Client: An arginine on one helix of my target, arylmalonate decarboxylase from Alphaproteobacteria, hydrogen-bonds to a loop of my minibinder while lying against the binder's helix. What does the site around it prefer?

The target sequence: MAYTTWRGVVGLVKPTRRPGSLEELIRMLPDGVGLIPSLLNVRAGTLKEFRAAIPVYEEKVREFAADGVDMIICSGTPPFMLLGPKGEAKLVRGWERKYKTTIFSQGMTHVNALKALGIRKFVAASYSALQNRIVIKYMRAAGFQIAAMRPIDVPFDRVGQLTPEEVYAHIKKMFLASRGADGIYIQGGGWRVTPIIELLERDLGVPVVISTTADCWEIQKTLKIRAPLEGYGRLLAELPK

The starting binder, 69 residues long: MEVLEERIIKVGSLEWEVTIYRNRLGDKIEYWYDIVPKEEFEELSLDEFEKDYIEAKKQAKKIQERHEQ

Backbone model:
Amino acid sequence: MAYTTWRGVVGLVKPTRRPGSLEELIRMLPDGVGLIPSLLNVRAGTLKEFRAAIPVYEEKVREFAADGVDMIICSGTPPFMLLGPKGEAKLVRGWERKYKTTIFSQGMTHVNALKALGIRKFVAASYSALQNRIVIKYMRAAGFQIAAMRPIDVPFDRVGQLTPEEVYAHIKKMFLASRGADGIYIQGGGWRVTPIIELLERDLGVPVVISTTADCWEIQKTLKIRAPLEGYGRLLAELPK
Amino acid sequence: MEVLEERIIKVGSLEWEVTIYRNRLGDKIEYWYDIVPKEEFEELSLDEFEKDYIEAKKQAKKIQERHEQ
Repeated sequence: MAYTTWRGVVGLVKPTRRPGSLEELIRMLPDGVGLIPSLLNVRAGTLKEFRAAIPVYEEKVREFAADGVDMIICSGTPPFMLLGPKGEAKLVRGWERKYKTTIFSQGMTHVNALKALGIRKFVAASYSALQNRIVIKYMRAAGFQIAAMRPIDVPFDRVGQLTPEEVYAHIKKMFLASRGADGIYIQGGGWRVTPIIELLERDLGVPVVISTTADCWEIQKTLKIRAPLEGYGRLLAELPK
Repeated sequence: MEVLEERIIKVGSLEWEVTIYRNRLGDKIEYWYDIVPKEEFEELSLDEFEKDYIEAKKQAKKIQERHEQ
């Protein structure tokens, strides 16, 4: 049977050429959802690269809109999070009007997922102290409290060397040393953390959001799909409204 | 993963927690550093933070290299 895109087509602008996050998202998507990736070339993860990325994202958004995709996700949180939630929303809504296409940046998908799970105060991790500071500033401006957020600081091009078990231990240590967290947020598509989502939820008793599950949930919501998926935590198993 | 050293270094207006690890992957030995600001100073611009972060990473790398020798 030939695969078709009968439930909708998603254009994905991905900031890096690293494999992993694309394959992970494809595994999570319901049957009938098509995904067209466009890969940028962010390599070092500097502020200069992140600031320069926005015009390149717009070029890909224009191309996907001309192709007639049903929605666009701009993956990669730092370029959009640098604008703050209000600046990000202004930019993305402007693109939606200009290109007549539904668009999300990952700051929006992550915030939407956290809110849908009722999370107000979370423990979090990112790959670097720089990305960590960008995320903290953004999420506080979006109205969240952060109980703890320490990075696991590795070079940007070597994030994939961290094992899921190492990330689990890092999160659990922070969670047990903090008070009042009602959720866990693991930022970034460059590391493999899907195996630990349910372990963290079971062991620590709060929901977990990761970058790829937030995107998948937003895709299902936007395309009006309800395809609950086990194995990736409460967000995809329950599909909260 | 084994912690070899924990140290606080001062770069710019911030103190940075540096941890040096040794990781055994089968027969291979790899060394890593982790660097985390001790506190977030929200009035520090992102550009100032990035400058200090780059310097802190250079110092952490030098500390790591002493363990490799």

Consultant: We can compare each variant with the template, meaning the best design so far. However plausible they sound, these structures and binding effects are computed, not measured.

Client: Trial 1 is W16V/E50L. Binder Trp16, on strand 2, grazes target Ala129. Glu50, on the binder's helix, hydrogen-bonds to the backbone of target Leu47 and rests against that residue and Leu130.

Consultant: Predicted affinity falls sharply, and the variant has no reliable placement on the target. Losing the Glu50 hydrogen bond is a possible cause, but this pair cannot separate the two mutations.

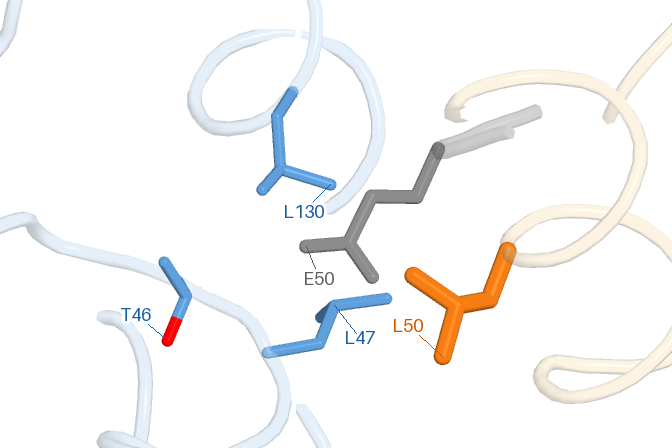
E50L is shown with the old side chain in gray, the new one in orange, and target Thr46, Leu47 and Leu130 in blue. The close-ups each come from a single predicted structure, whose polar contacts are dashed; the text follows the consensus of the predictions, so the two can differ.

Client: Trial 2 is M1Y/Y33F. The binder's Met1 lightly touches target Glu166, and its Tyr33, on strand 3, brushes target Asp153.

Consultant: The pair is predicted to be tolerated, and the template stays. Tyr1 lies against Glu166 and hydrogen-bonds to it, while Phe33 remains marginal. A bond from a chain end may be too mobile to add much.

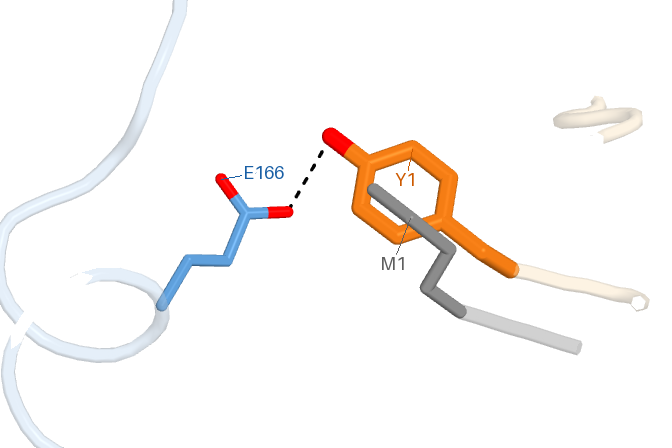
M1Y is shown beside target Glu166.

Client: What about F49A in trial 3? Phe49, on the binder's helix, sits against target Ala129, Leu130 and Arg133.

Consultant: The predicted effect is strongly negative. No dependable complex emerges, probably because a methyl group cannot cover the nonpolar surface that the ring buries.

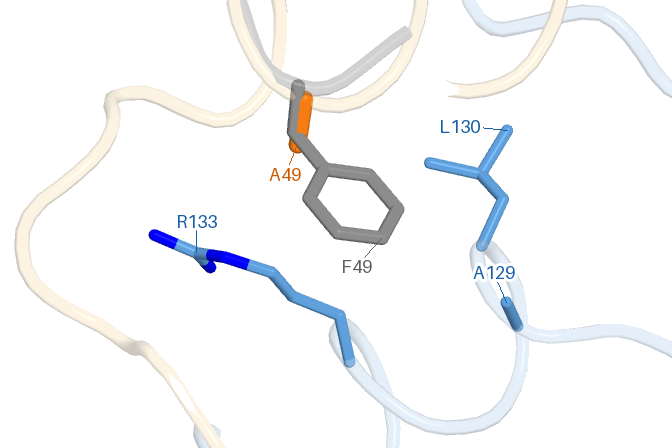
F49A is shown with target Ala129, Leu130 and Arg133.

Client: Trial 4 is E40A/E50F. Binder Glu40, in the loop before the helix, leans on target Ile136, and Glu50 has its bond to the target's Leu47 backbone.

Consultant: Predicted affinity is lower, and the binding geometry is uncertain. Phenylalanine might suit the nearby leucines but cannot make that hydrogen bond. E40A may also contribute.

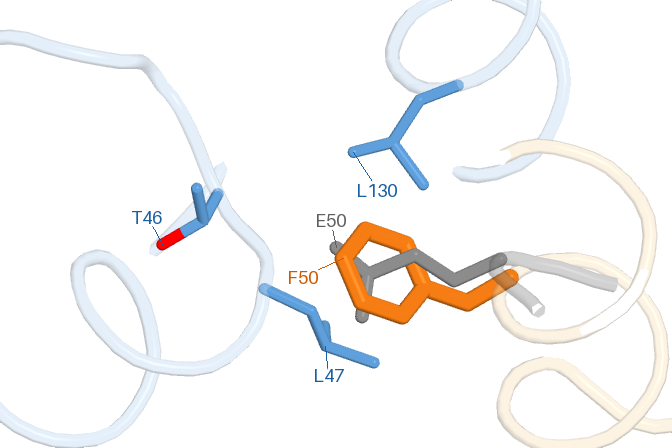
E50F is shown near target Thr46, Leu47 and Leu130.

Client: Trial 5 is E50L alone, replacing the glutamate that meets target Leu47 and Leu130.

Consultant: It is far inferior by the score, with no trustworthy pose. This mutation therefore suffices for a large loss without W16V. I infer that the carboxylate's bond to the backbone matters more than a nonpolar match to the leucines.

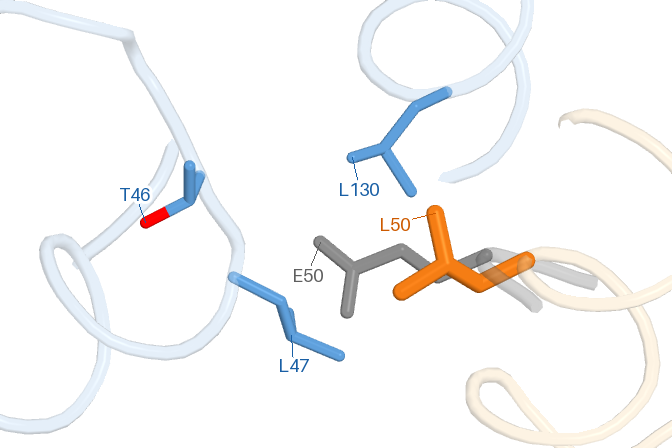
E50L is shown with target Thr46, Leu47 and Leu130.

Client: Trial 6, E40D, shortens the binder loop residue that leans on target Ile136.

Consultant: Predicted affinity is about the same, so the mutation is not kept. Asp40 forms a salt bridge with target Arg140 instead, apparently an even trade.

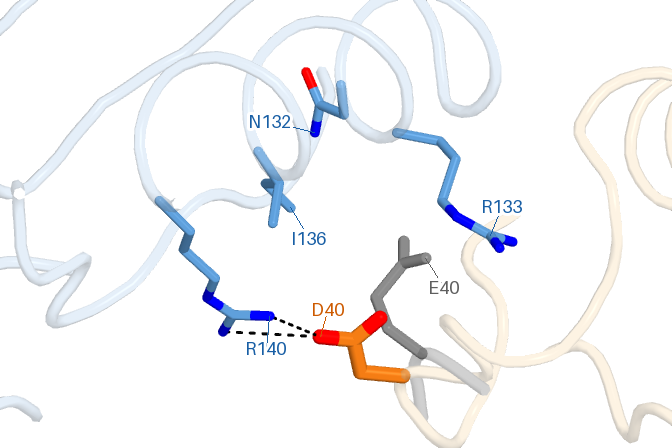
E40D is shown among target Asn132, Arg133, Ile136 and Arg140.

Client: Trial 7 is D34V/Y53N. Binder Asp34, on strand 3, hydrogen-bonds to the backbone of target Asp153. Tyr53, on the binder's helix, also bonds to Asp153 and covers it along with target Ala129 and Leu130.

Consultant: The predicted effect is neutral, leaving the template unchanged. Asn53 keeps a bond to Asp153, and Val34 meets target Ile152. Binder Ile35 gains a backbone-to-backbone bond with Asp153, while Met1 and Tyr33 settle against target Glu166 and Pro155, respectively. These gains may offset the missing ring.

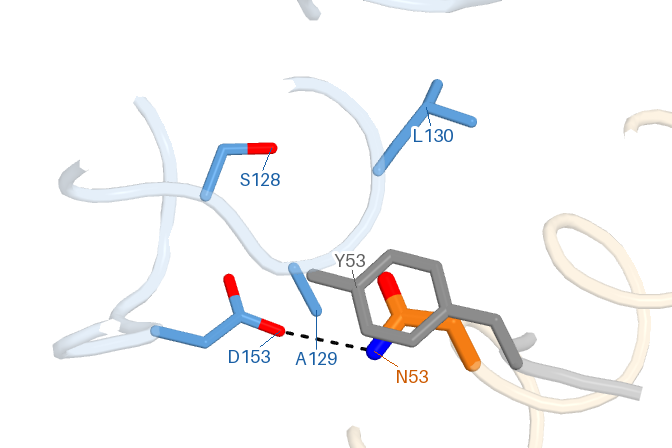
Y53N is shown with target Ser128, Ala129, Leu130 and Asp153.

Client: Trial 8 is Y33K/D47L. Binder Tyr33 only skims target Asp153, while Asp47, on the binder's helix, forms a salt bridge with target Arg51.

Consultant: Together they are predicted to be damaging, and the binder's placement becomes unclear. Leucine cannot keep the salt bridge, which is a likely cost, although the lysine's share is unknown.

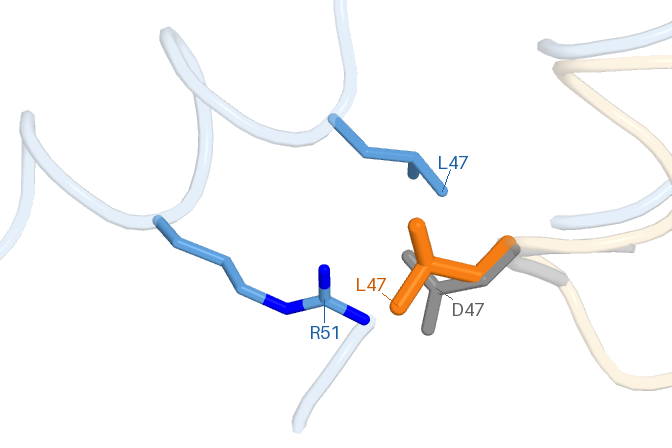
D47L is shown beside target Leu47 and Arg51.

Client: Trial 9 is P37D/F41Y/E50T. Binder Pro37, on strand 3, grazes target Ala129, and the loop backbone at Phe41 bonds to target Arg133. Glu50 meets target Leu47 and Leu130 as before.

Consultant: Predicted affinity falls steeply, with no credible pose to inspect. Threonine may be too short to reach the backbone as glutamate does, but any of these mutations could contribute.

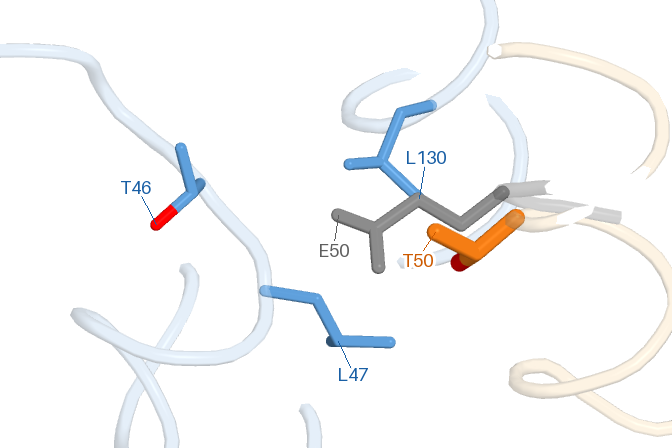
E50T is shown near target Thr46, Leu47 and Leu130.

Client: Trial 10 is I35V/L46D. Binder Ile35, on strand 3, rests on target Asp153, and Leu46, on the binder's helix, lies against target Arg133 and Ile134.

Consultant: Predicted affinity rises, and this variant becomes the template. The Val35 backbone hydrogen-bonds to Asp153, and Asp46 forms salt bridges with target Arg133 and Lys137. Either a better seated strand or the charge pairing could explain the gain.

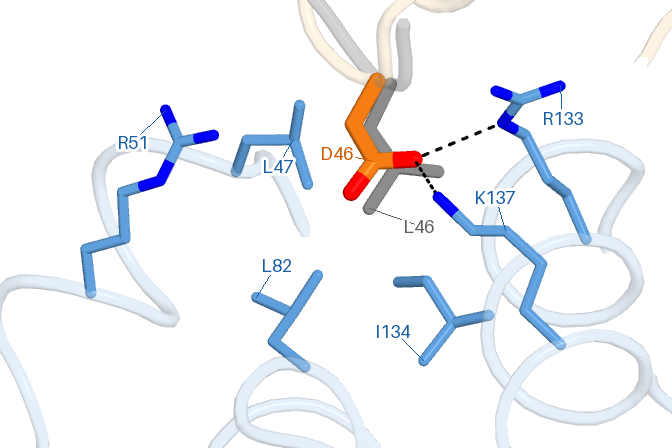
L46D is shown with target residues including Arg133, Ile134 and Lys137.

Client: Trial 11 is E17W/E50Y. Binder Glu17, on strand 2, pairs with the charge of target Arg150, and Glu50 still bonds to the target's Leu47 backbone.

Consultant: This variant is inferior to the new template by the score. Trp17 hardly reaches Arg150, and binder Val36 loses its contact with that arginine. Tyr50 lies against target Thr46, Leu47 and Leu130 without the hydrogen bond. Aromatic bulk seems a poor substitute for these polar contacts.

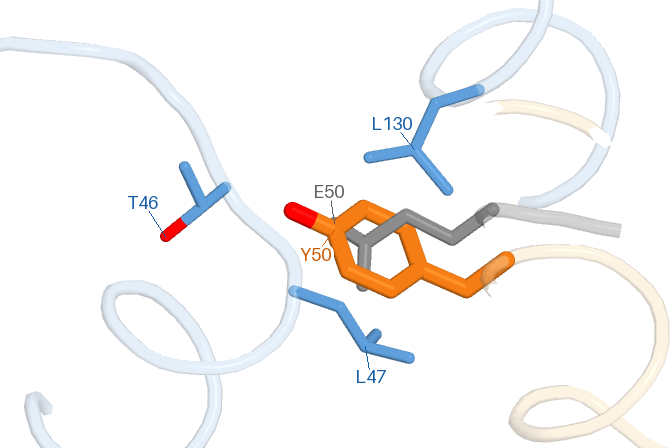
E50Y is shown with target Thr46, Leu47 and Leu130.

Client: In trial 12, F49N puts an amide where the binder's ring meets target Ala129, Leu130 and Arg133. What happens?

Consultant: Predicted affinity is much lower, and no convincing complex forms. Alanine and asparagine both fare badly as single mutations, which suggests that this patch needs a large nonpolar side chain.

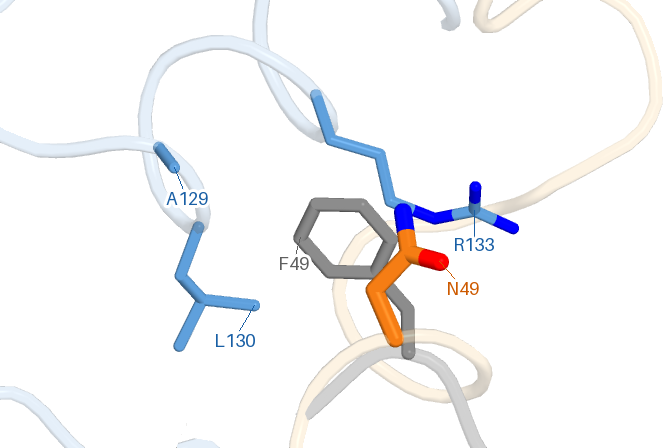
F49N, laid onto the earlier design's pose, is shown with target Ala129, Leu130 and Arg133.

Client: Trial 13 is W32D/P37Q, both on the binder's strand 3. In this template, Trp32 rests on target Leu162, and Pro37 brushes target Ala129 and Arg150.

Consultant: The predicted effect is negative. Neither new residue keeps a consistent contact with the target. Losing the indole's packing is a plausible cause, as is losing proline's backbone restraint.

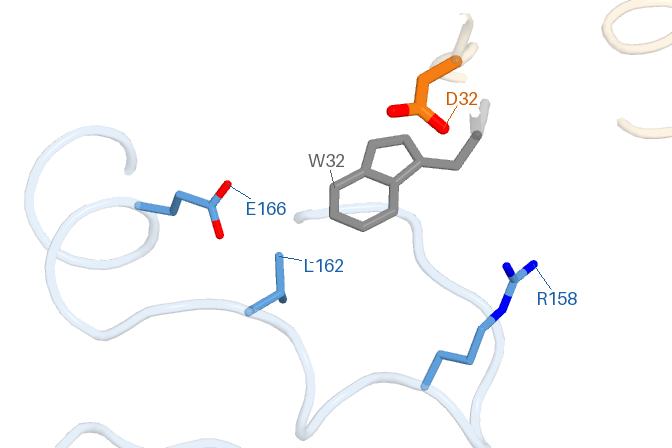
W32D is shown near target Arg158, Leu162 and Glu166.

Client: Trial 14 is N23K. Binder Asn23, on strand 2, has no lasting contact with the target.

Consultant: The mutation is predicted to be advantageous and joins the template. Lys23 forms a salt bridge with target Glu166 and hydrogen-bonds to the backbone of target Gln161, so its length and charge probably both help. Binder Trp32 gains contact with target Val154 and Gln161, although binder Asp34 now sits near the like charge of target Asp153.

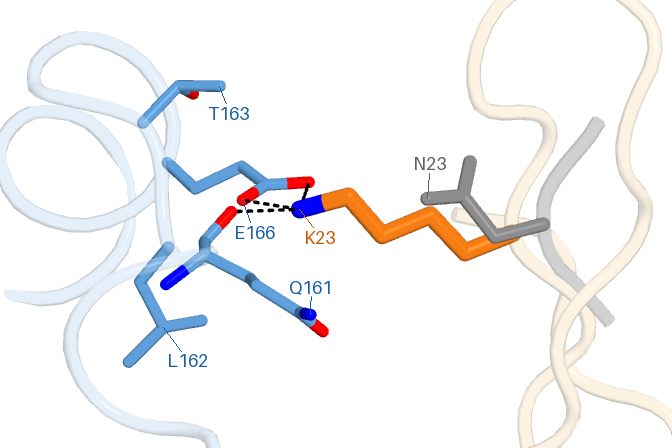
N23K is shown with target Gln161, Leu162, Thr163 and Glu166.

Client: Trial 15 is D34S/D46L/Q64L. Binder Asp34 lies against target Asp153, Asp46 pairs with target Arg133 and Lys137, and Gln64, on the binder's helix, makes no regular target contact.

Consultant: Predicted affinity is higher, and all three mutations carry forward. Ser34 bonds to the Asp153 backbone, Leu46 lies against Arg133, Ile134 and Lys137, and Leu64 stays out of the interface. Binder Met1 gains contacts with target Leu162 and Glu166, and the Pro37 backbone bonds to target Arg150 as Val36 loses touch with it. Relief of charge repulsion at position 34 is a reasonable explanation, though it is not isolated.

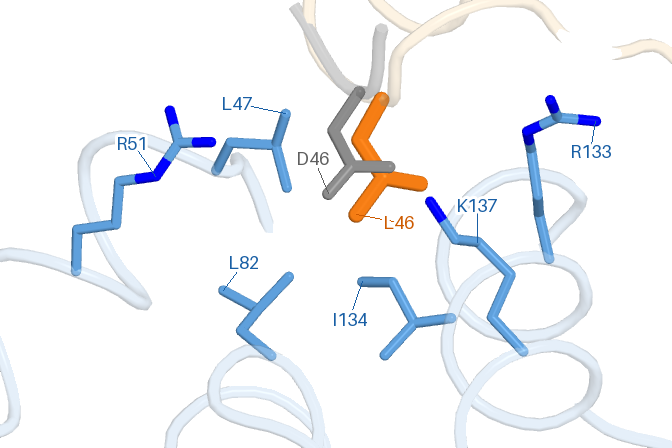
D46L is shown with target residues including Arg133, Ile134 and Lys137.

Client: Trial 16 is V36L. Binder Val36, on strand 3, sits against target Pro151.

Consultant: Predicted affinity falls. Leu36 touches target Asp153 as well as Pro151, and binder Leu46 adds contacts with target Leu47 and Leu130, but the bond from Pro37 to Arg150 disappears. The larger side chain may push the strand out of position.

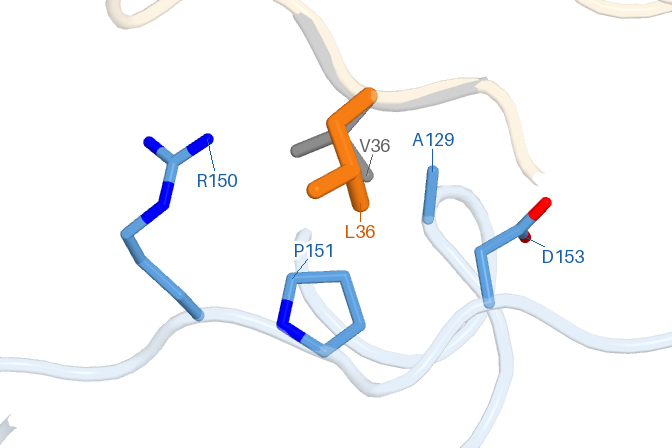
V36L is shown among target Ala129, Arg150, Pro151 and Asp153.

Client: Trial 17 is K23S/F41N. Binder Lys23 engages target Gln161 and Glu166, and Phe41 now rests on target Ile136.

Consultant: The pair is predicted to be damaging. Ser23 has no stable contact, and binder Met1 and Leu25 lose their hold on the same region. The Asn41 backbone bonds to target Arg133, which also pairs with binder Glu40, but these additions apparently cannot replace the lysine and the ring together.

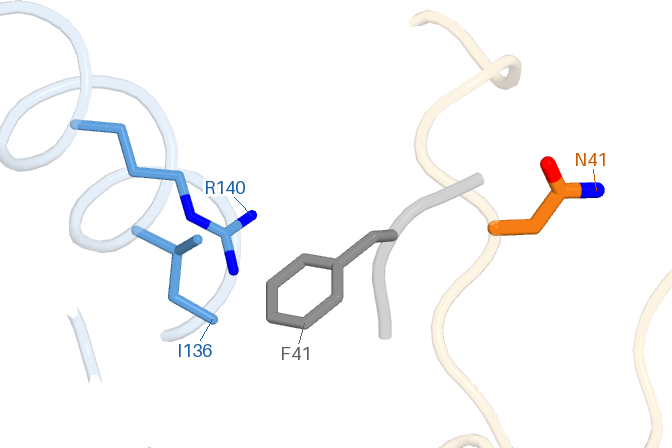
F41N is shown beside target Ile136 and Arg140.

Client: Trial 18 is L46D alone, replacing the binder leucine that lies against target Arg133, Ile134 and Lys137.

Consultant: Predicted affinity is essentially unchanged, so leucine stays. Asp46 again forms salt bridges with Arg133 and Lys137, which seem worth about as much as the packing. This hints that the gains in trials 10 and 15 come from the accompanying mutations, though the backgrounds differ.

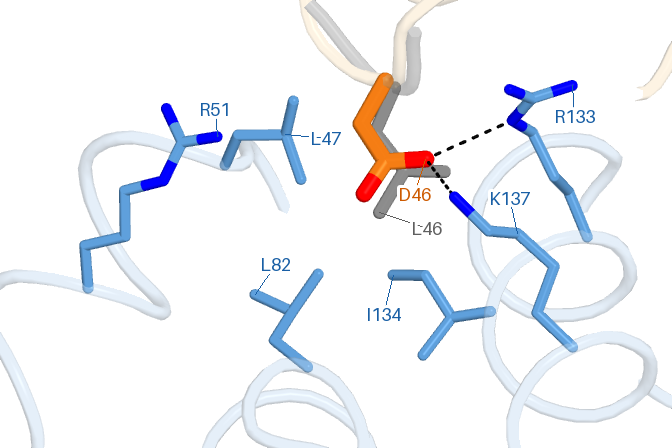
L46D is shown amid target Leu47, Arg51, Leu82, Arg133, Ile134 and Lys137.

Client: Which design is best overall?

Consultant: The template from trial 15, which differs from the start by N23K/D34S/I35V/Q64L. Its predicted affinity is far higher than the starting design's, and its interface is modelled with confidence.

Its sequence: MEVLEERIIKVGSLEWEVTIYRKRLGDKIEYWYSVVPKEEFEELSLDEFEKDYIEAKKQAKKILERHEQ

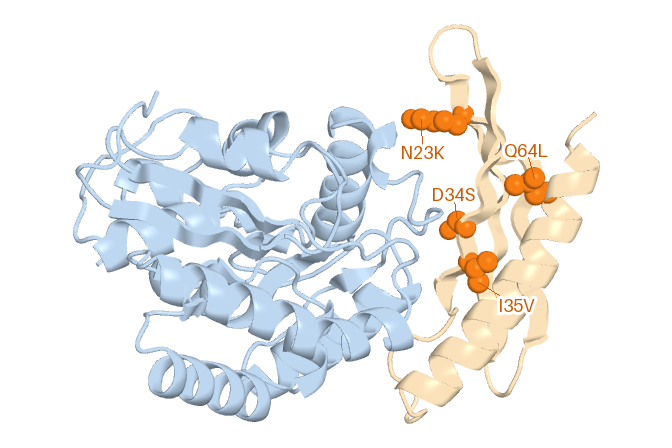
The whole final complex is shown with the target in pale blue, the binder in pale orange, and side chains that differ from the start as orange spheres.

Client: So what does this target want from a binder?

Consultant: The predictions most clearly favor two residues on the binder's helix: a large nonpolar ring at 49, against target Ala129, Leu130 and Arg133, and glutamate at 50, reaching the backbone of target Leu47. Position 46 accepts leucine or aspartate, presumably because the target's arginine and lysine offer both nonpolar stems and charged tips.

Along strand 3, they favor compact Ser34, Val35 and Val36 beside the target stretch from Arg150 to Asp153, and on strand 2 a lysine at 23 facing target Glu166. With support only from combined mutations, they also favor keeping the binder's aromatic Trp32 and Phe41, and its acids at 17 and 47 opposite target Arg150 and Arg51.

They argue against a small or polar residue at 49, trading the hydrogen bond at 50 for packing, extra bulk at 36, and probably a negative charge at 34 next to target Asp153.